The target was a pyridoxamine 5'-phosphate oxidase N-terminal domain-containing protein from the Terrabacteria group.

Target sequence: MTLSASAITESVAERLARETVVWLTTVGRTGAPVPTPVWFEWSGTEFLIFSQPATAKLANIEKNPQVALNFNSSAHGGEVSVFTGKAHVDPDGPTAEEWAAYVEKYRGDMAGLDYTPERFRQDYATLIRVAPDRLRGW

Starting minibinder sequence: ESASIFFVLRKKGDKIMLRLYYEGKVYIFEIDAKTLEIKSANGNASSFDVVLEKLSKKEAEEFKKKLLEAVKEIKKKQ

Co-folded model of the target and the binder:
Amino acid sequence: MTLSASAITESVAERLARETVVWLTTVGRTGAPVPTPVWFEWSGTEFLIFSQPATAKLANIEKNPQVALNFNSSAHGGEVSVFTGKAHVDPDGPTAEEWAAYVEKYRGDMAGLDYTPERFRQDYATLIRVAPDRLRGW
Amino acid sequence: ESASIFFVLRKKGDKIMLRLYYEGKVYIFEIDAKTLEIKSANGNASSFDVVLEKLSKKEAEEFKKKLLEAVKEIKKKQ
Repeated sequence: MTLSASAITESVAERLARETVVWLTTVGRTGAPVPTPVWFEWSGTEFLIFSQPATAKLANIEKNPQVALNFNSSAHGGEVSVFTGKAHVDPDGPTAEEWAAYVEKYRGDMAGLDYTPERFRQDYATLIRVAPDRLRGW
Repeated sequence: ESASIFFVLRKKGDKIMLRLYYEGKVYIFEIDAKTLEIKSANGNASSFDVVLEKLSKKEAEEFKKKLLEAVKEIKKKQ
């Protein structure tokens, strides 16, 4: 089950395009929630997250694909968006359009870490996709 | 009702970045703030005209109207 198109309003879509960091919470080996800040691109239907191989988040997703994604709130607990869904690794990688959108969003940040987009792709070669099935916010 | 297409604009210096969402896909275009020329962003496979051809005549007219209004508004917010 995925989020209906009507749940992604223009204001939510604007935020998905604007925000550079999302908190990805995975379920650890003991059942503990493990939040990690990550870069992401919104494809129109999914979060796209690139990871280095053999990370804890990948191991967690393999055992339990349930995840949550949230942005920082305002200082007073407002402007909240929390997505939940299941994550999976996509061995085929992004489409050309998805990769172009990711690079447009992050090329400057990559350069600040001495990465070209090509080298980033090689080092962060594992693509995680999350099609959210629920969105909560206030 | 025909909310299958929407977009987000963001100003980046002399460029306006258009993120277009249609049928679960994202397309990135650059709009020149001075000339209003629209071209594909680096690495984007589809041209703007190709994406517009996917829309019905009514959808395309509504989209173009909304896009022109949004460009006008973002230019005011220098």

All structures and binding outcomes described here were predicted by computation, and none came from an experiment.

The first variant, Y21Q in the binder's second strand, was predicted to weaken binding. Neither it nor the starting design could be placed reliably on the target, so no contacts explained the difference. The starting design remained the current lead.

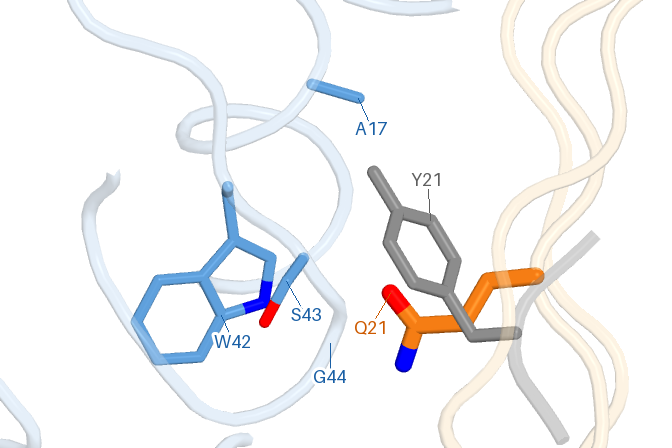
Y21Q with target A17, W42, S43 and G44, showing the old side chain in gray, the new one in orange and target residues in blue. Each close-up shows one of several predicted models, with close polar atoms joined by dashes; some don't hold up in repeat predictions, and the text doesn't count them.

V26I, in the third strand, was predicted to improve binding and became the current lead. The binder now had a defined pose, with its I26 lying against target S43 and A101 and sharing a backbone-to-backbone hydrogen bond with S43. Isoleucine kept valine's strand-favoring branched shape, and its extra carbon may have filled the space better.

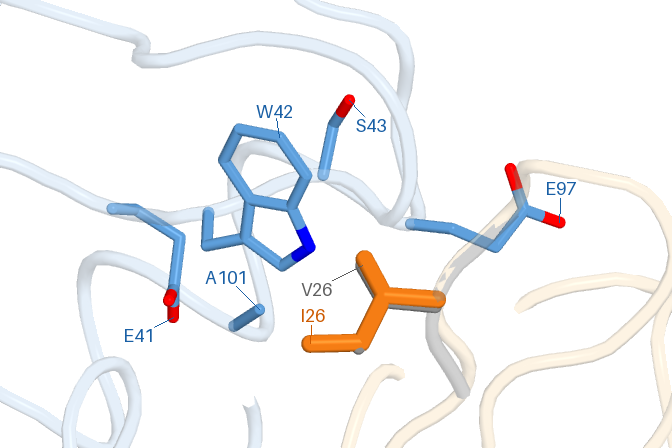
V26I beside target E41, W42, S43, E97 and A101.

F6Y+I28V was predicted to stabilize the complex and was carried forward. In the first strand, binder F6 had touched target A13, whereas Y6 also reached target I8 and hydrogen-bonded to W42. On the third strand, binder V28 preserved the packing against target A101 and E104, while binder R10 lost its salt bridge to E104. The added hydroxyl was a plausible source of the gain, but neither change was tested alone.

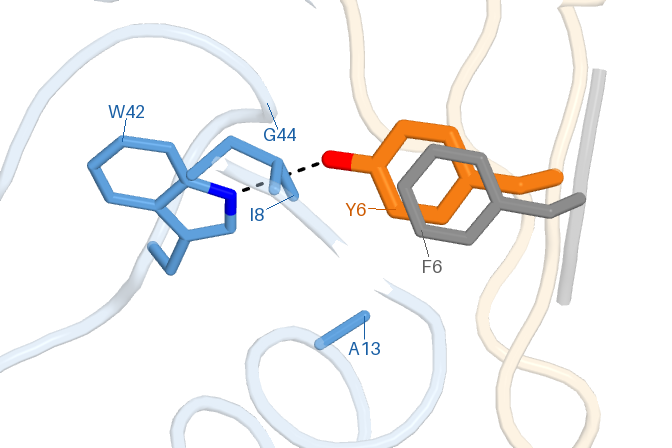
F6Y near target I8, A13, W42 and G44.

With Y21V+I26Y, binding was predicted to weaken sharply, and the pair was discarded. Binder Y21 had covered target W42, S43 and G44, and binder I26 had nestled among target S43, E98 and A101. The variant had no reliable pose. Shrinking one side chain while enlarging the other may have spoiled the fit around this target loop.

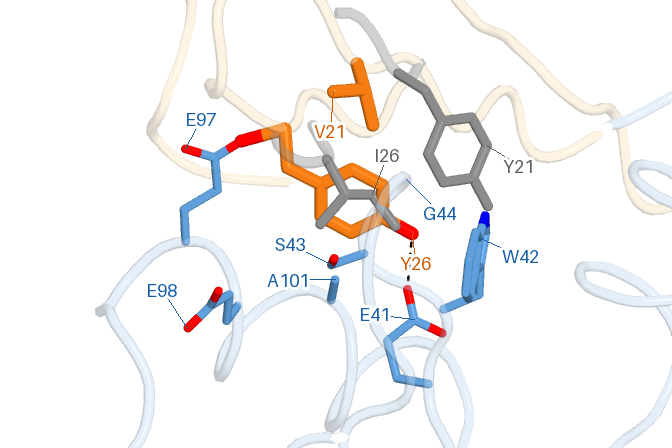
Y21V+I26Y with target W42, S43, G44, E98 and A101.

R10Y+Y27E was predicted to impair binding, so the current lead stood. Binder Y10 retained arginine's contact with target A17 and added a hydrogen bond to E104, but binder E27 only grazed target E97, where tyrosine had packed. Binder R19 and A41 gained contacts, yet I26 lost its backbone bond to target S43, Y6 left target I8, and binder E62 approached target E10. Repulsion between acidic side chains may have contributed.

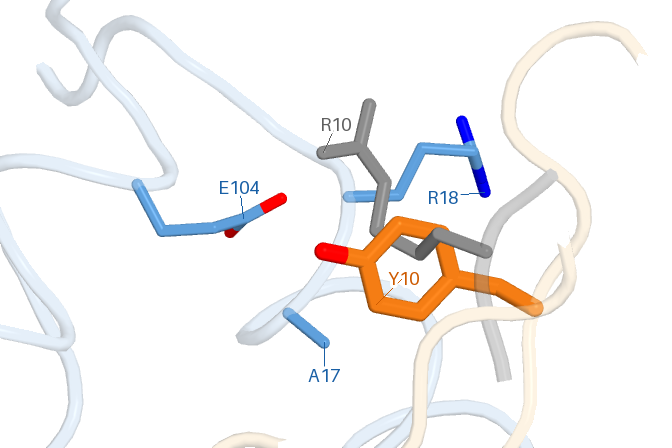
R10Y alongside target A17, R18 and E104.

Y21Q, now made in the current lead, was predicted to destabilize the complex greatly and was rejected. With the ring gone from target W42, S43 and G44, the binder could no longer be placed with confidence. Glutamine probably lacked the broad, flat face needed to cover that loop.

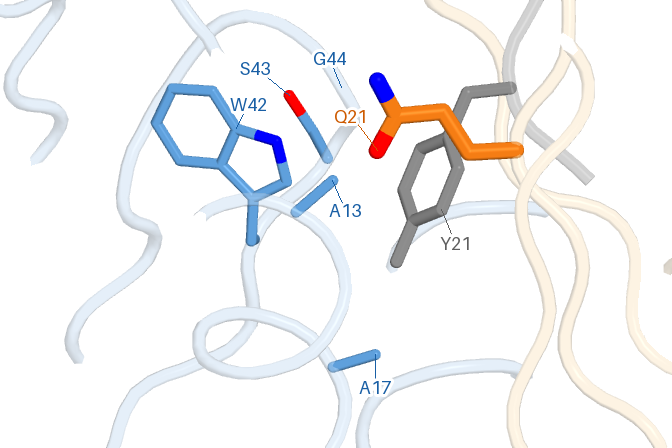
Y21Q among target A13, A17, W42, S43 and G44.

At the same position, Y21R was predicted to impair binding severely and was set aside. Tyrosine's packing on the target loop again gave way to an uncertain pose, suggesting that a long, charged side chain could not replace the ring either.

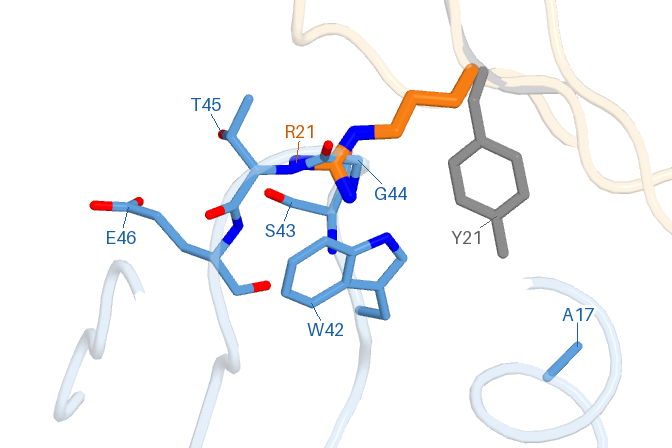
Y21R overlaid on the earlier design's pose, near target W42, S43, G44 and T45.

V8M+K12R+M17L+K25Y was predicted to weaken binding substantially, and none of it was kept. Binder V8 had sat against target A13, E14 and A17, binder K12 and M17 had engaged target E104, and binder K25 had just brushed target S43. Methionine at position 8 may have crowded the target helix, but without a trustworthy pose the cause stayed unresolved.

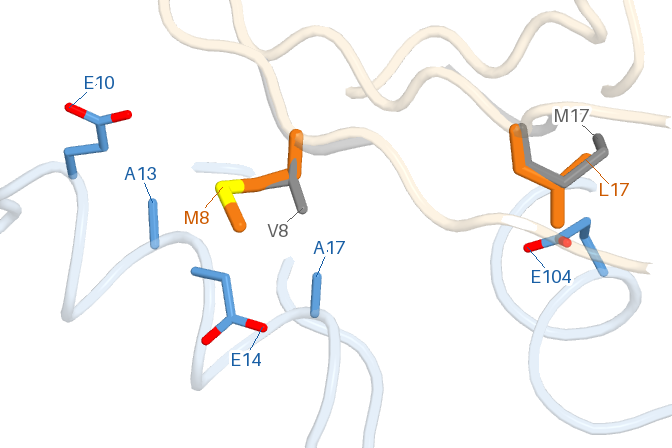
V8M+M17L superimposed on the earlier design's pose, with target A13, E14, A17 and E104.

M17I+N42P was predicted to strengthen binding and gave the next current lead. Binder I17 rested on target E104 as methionine had, and binder P42, like asparagine, hardly met target A100. A hydrogen bond appeared between binder S46 and target E97. Isoleucine may have steadied the second strand, or proline the loop.

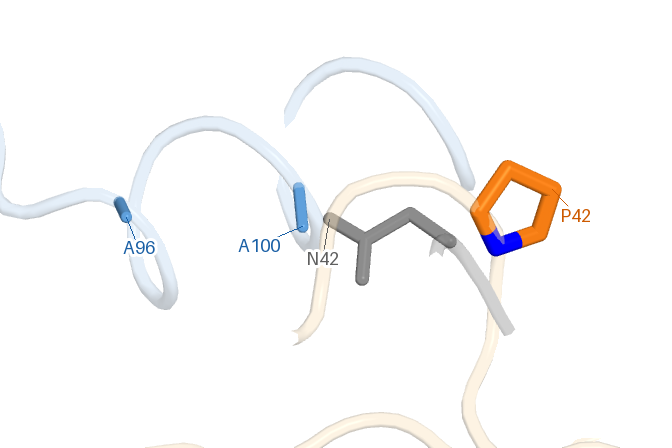
N42P next to target A96 and A100.

In the same binder loop, A45T was predicted to improve binding and was retained. Alanine had made no lasting contact, whereas threonine hydrogen-bonded to target E97. Supplying a donor to this acidic residue was the likely benefit.

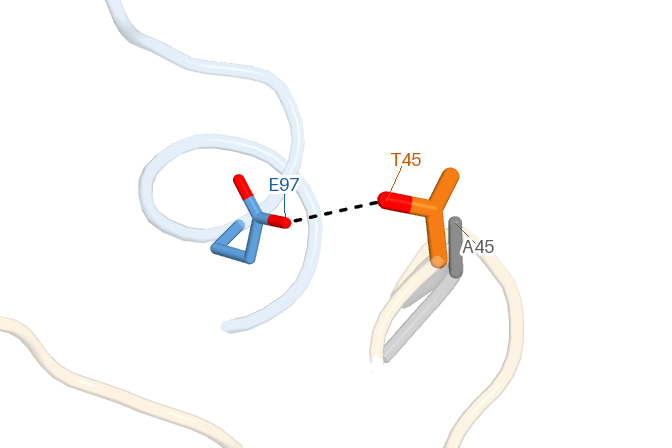
A45T with target E97.

Y21H+I26A was predicted to destabilize the complex markedly and went no further. Binder Y21 and I26 had both packed around target S43, and their replacement left no dependable pose. A smaller, more polar ring and a lone methyl group probably offered too little surface, although their effects could not be separated.

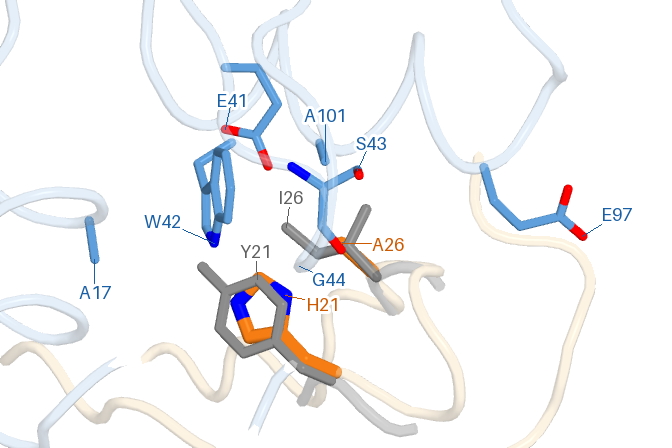
Y21H+I26A near target E41, W42, S43, G44 and A101.

For V8E+R10A, the prediction was greatly impaired binding, and the current lead was unchanged. By this stage binder R10 formed a salt bridge with target E14 and lay along A17 and R18, while binder V8 packed on the same helix. The variant's placement was uncertain, perhaps because it put a negative charge near target E14 while removing a positive one.

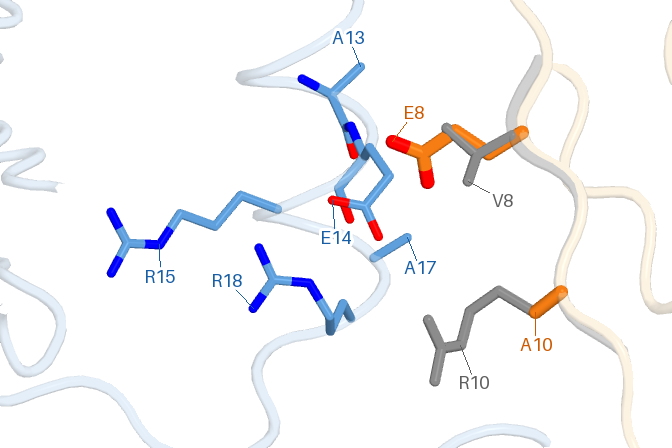
V8E+R10A laid onto the earlier design's pose, beside target A13, E14, A17 and R18.

R10A+N44H was predicted to weaken binding and was dropped. Binder A10 kept none of arginine's contacts with target E14, A17 and R18. Binder H44 packed on target E97 and A100, which asparagine had only skimmed, and binder R19 and I26 picked up contacts with target A101 and E41, respectively. These gains apparently did not repay the loss of the arginine.

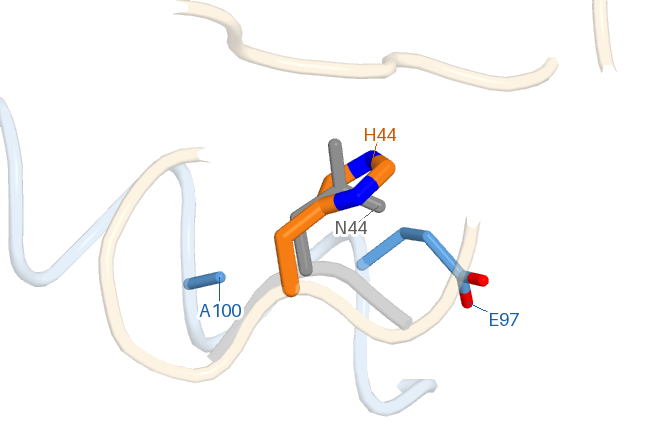
N44H beside target E97 and A100.

A41V+N44A+S46V+K64L was predicted to stabilize the complex, and all four changes entered the current lead. Binder V41 reached target A100, where alanine had made no stable contact. Binder V46 replaced serine's hydrogen bond to target E97 with packing and a bond from its own backbone, and binder T45 added a backbone bond to E97 too. Binder A44 stayed marginal, and position 64 remained off the interface. Closer seating of the loop seemed the likeliest explanation, though no single change could be credited.

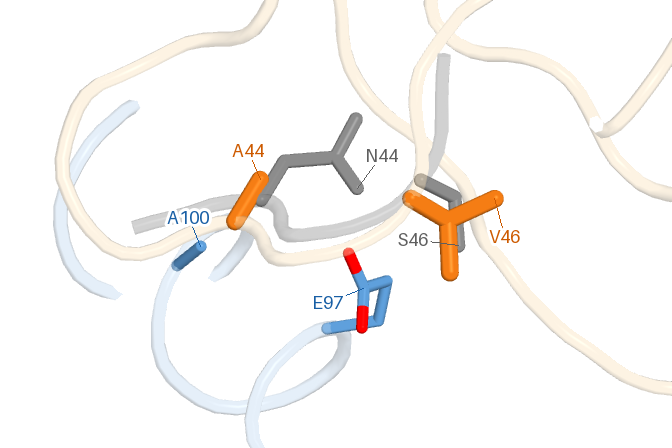
N44A+S46V with target E97 and A100.

V8I+R19P+K25L+P42S was predicted to impair binding heavily and was not adopted. Binder R19 had formed salt bridges with target E41 and E104, V8 had packed on the target helix around A13, and binder K25 and P42 had made only glancing contacts. No credible pose remained. Proline removed a charge and may have distorted the second strand, but the other changes could also have mattered.

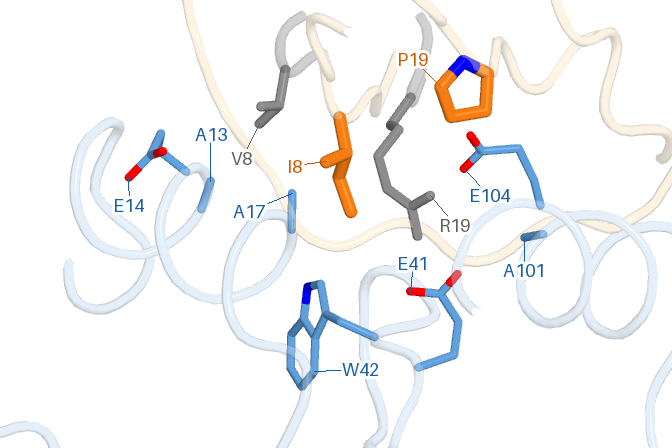
V8I+R19P placed on the earlier design's pose, with target A13, E14, A17, E41 and E104.

V50E, in the binder's first helix, was predicted to leave binding about the same and was not taken up. Neither valine nor glutamate made persistent contact with the target, which probably explained the tolerance.

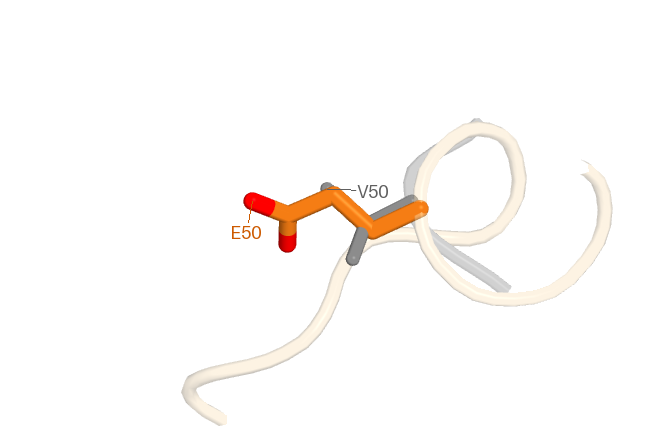
V50E, with no target residue close enough to be drawn.

Y21F+I26Y+G43Y+T45M was predicted to weaken binding greatly, leaving the current lead in place. Binder F21 lost contact with target W42. Binder Y26 hydrogen-bonded to target E41 but lacked the backbone bond to S43, and binder M45 packed on target A96 while keeping only its backbone bond to E97. Binder Y43 spread over a patch including target W99, V103, P117 and E118, far beyond glycine's reach. Meanwhile binder Y6 lost target I8 and W42, and binder V8 lost target E14. The bulkier residues may have gained their contacts by shifting the binder off its original ones.

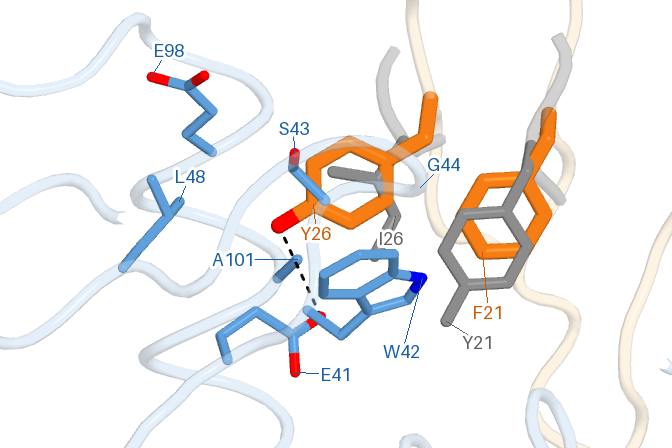
Y21F+I26Y among target E41, W42, S43, G44, E98 and A101.

The best design overall carried F6Y+M17I+V26I+I28V+A41V+N42P+N44A+A45T+S46V+K64L. It was predicted to bind far better than the starting design, with a confidently modelled interface.

Final sequence: ESASIYFVLRKKGDKIILRLYYEGKIYVFEIDAKTLEIKSVPGATVSFDVVLEKLSKKEAEEFLKKLLEAVKEIKKKQ

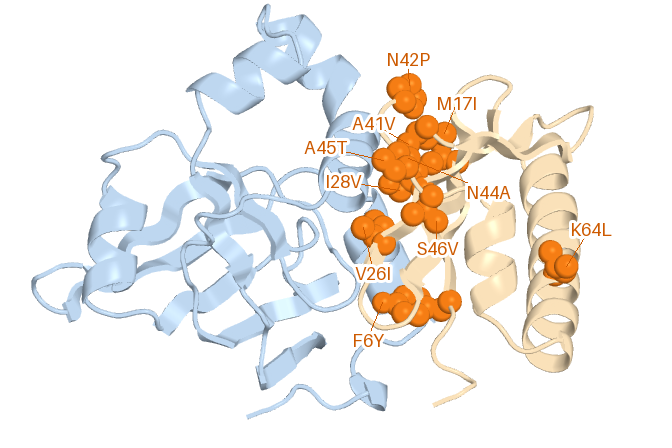
The whole final complex, with the target pale blue, the binder pale orange and side chains that differ from the start as orange spheres.

The predictions favored a binder whose sheet covered the target's E41 to G44 loop and the flanking helices. Single changes gave the clearest support to tyrosine at binder position 21, over target W42, S43 and G44, to isoleucine at 26, backbone-paired with target S43, and to threonine at 45, hydrogen-bonded to target E97.

Contacts and combined changes suggested the rest. The target's I8 to R18 stretch suited aromatic Y6, compact V8 and positive R10 on the binder. Positive side chains at binder positions 12 and 19 complemented target E104, with the latter also reaching E41. Branched hydrophobic residues at binder positions 17, 28, 41 and 46, together with Y27, lined the target helix from E97 to E104.

The predictions disfavored flexible polar replacements for binder Y21. They also went against combinations that put alanine or tyrosine at binder position 26, replaced V8 or R10, brought glutamate near target E14 or E97, or introduced proline into the second strand. Extra contacts at the edge brought no predicted benefit when central ones were lost.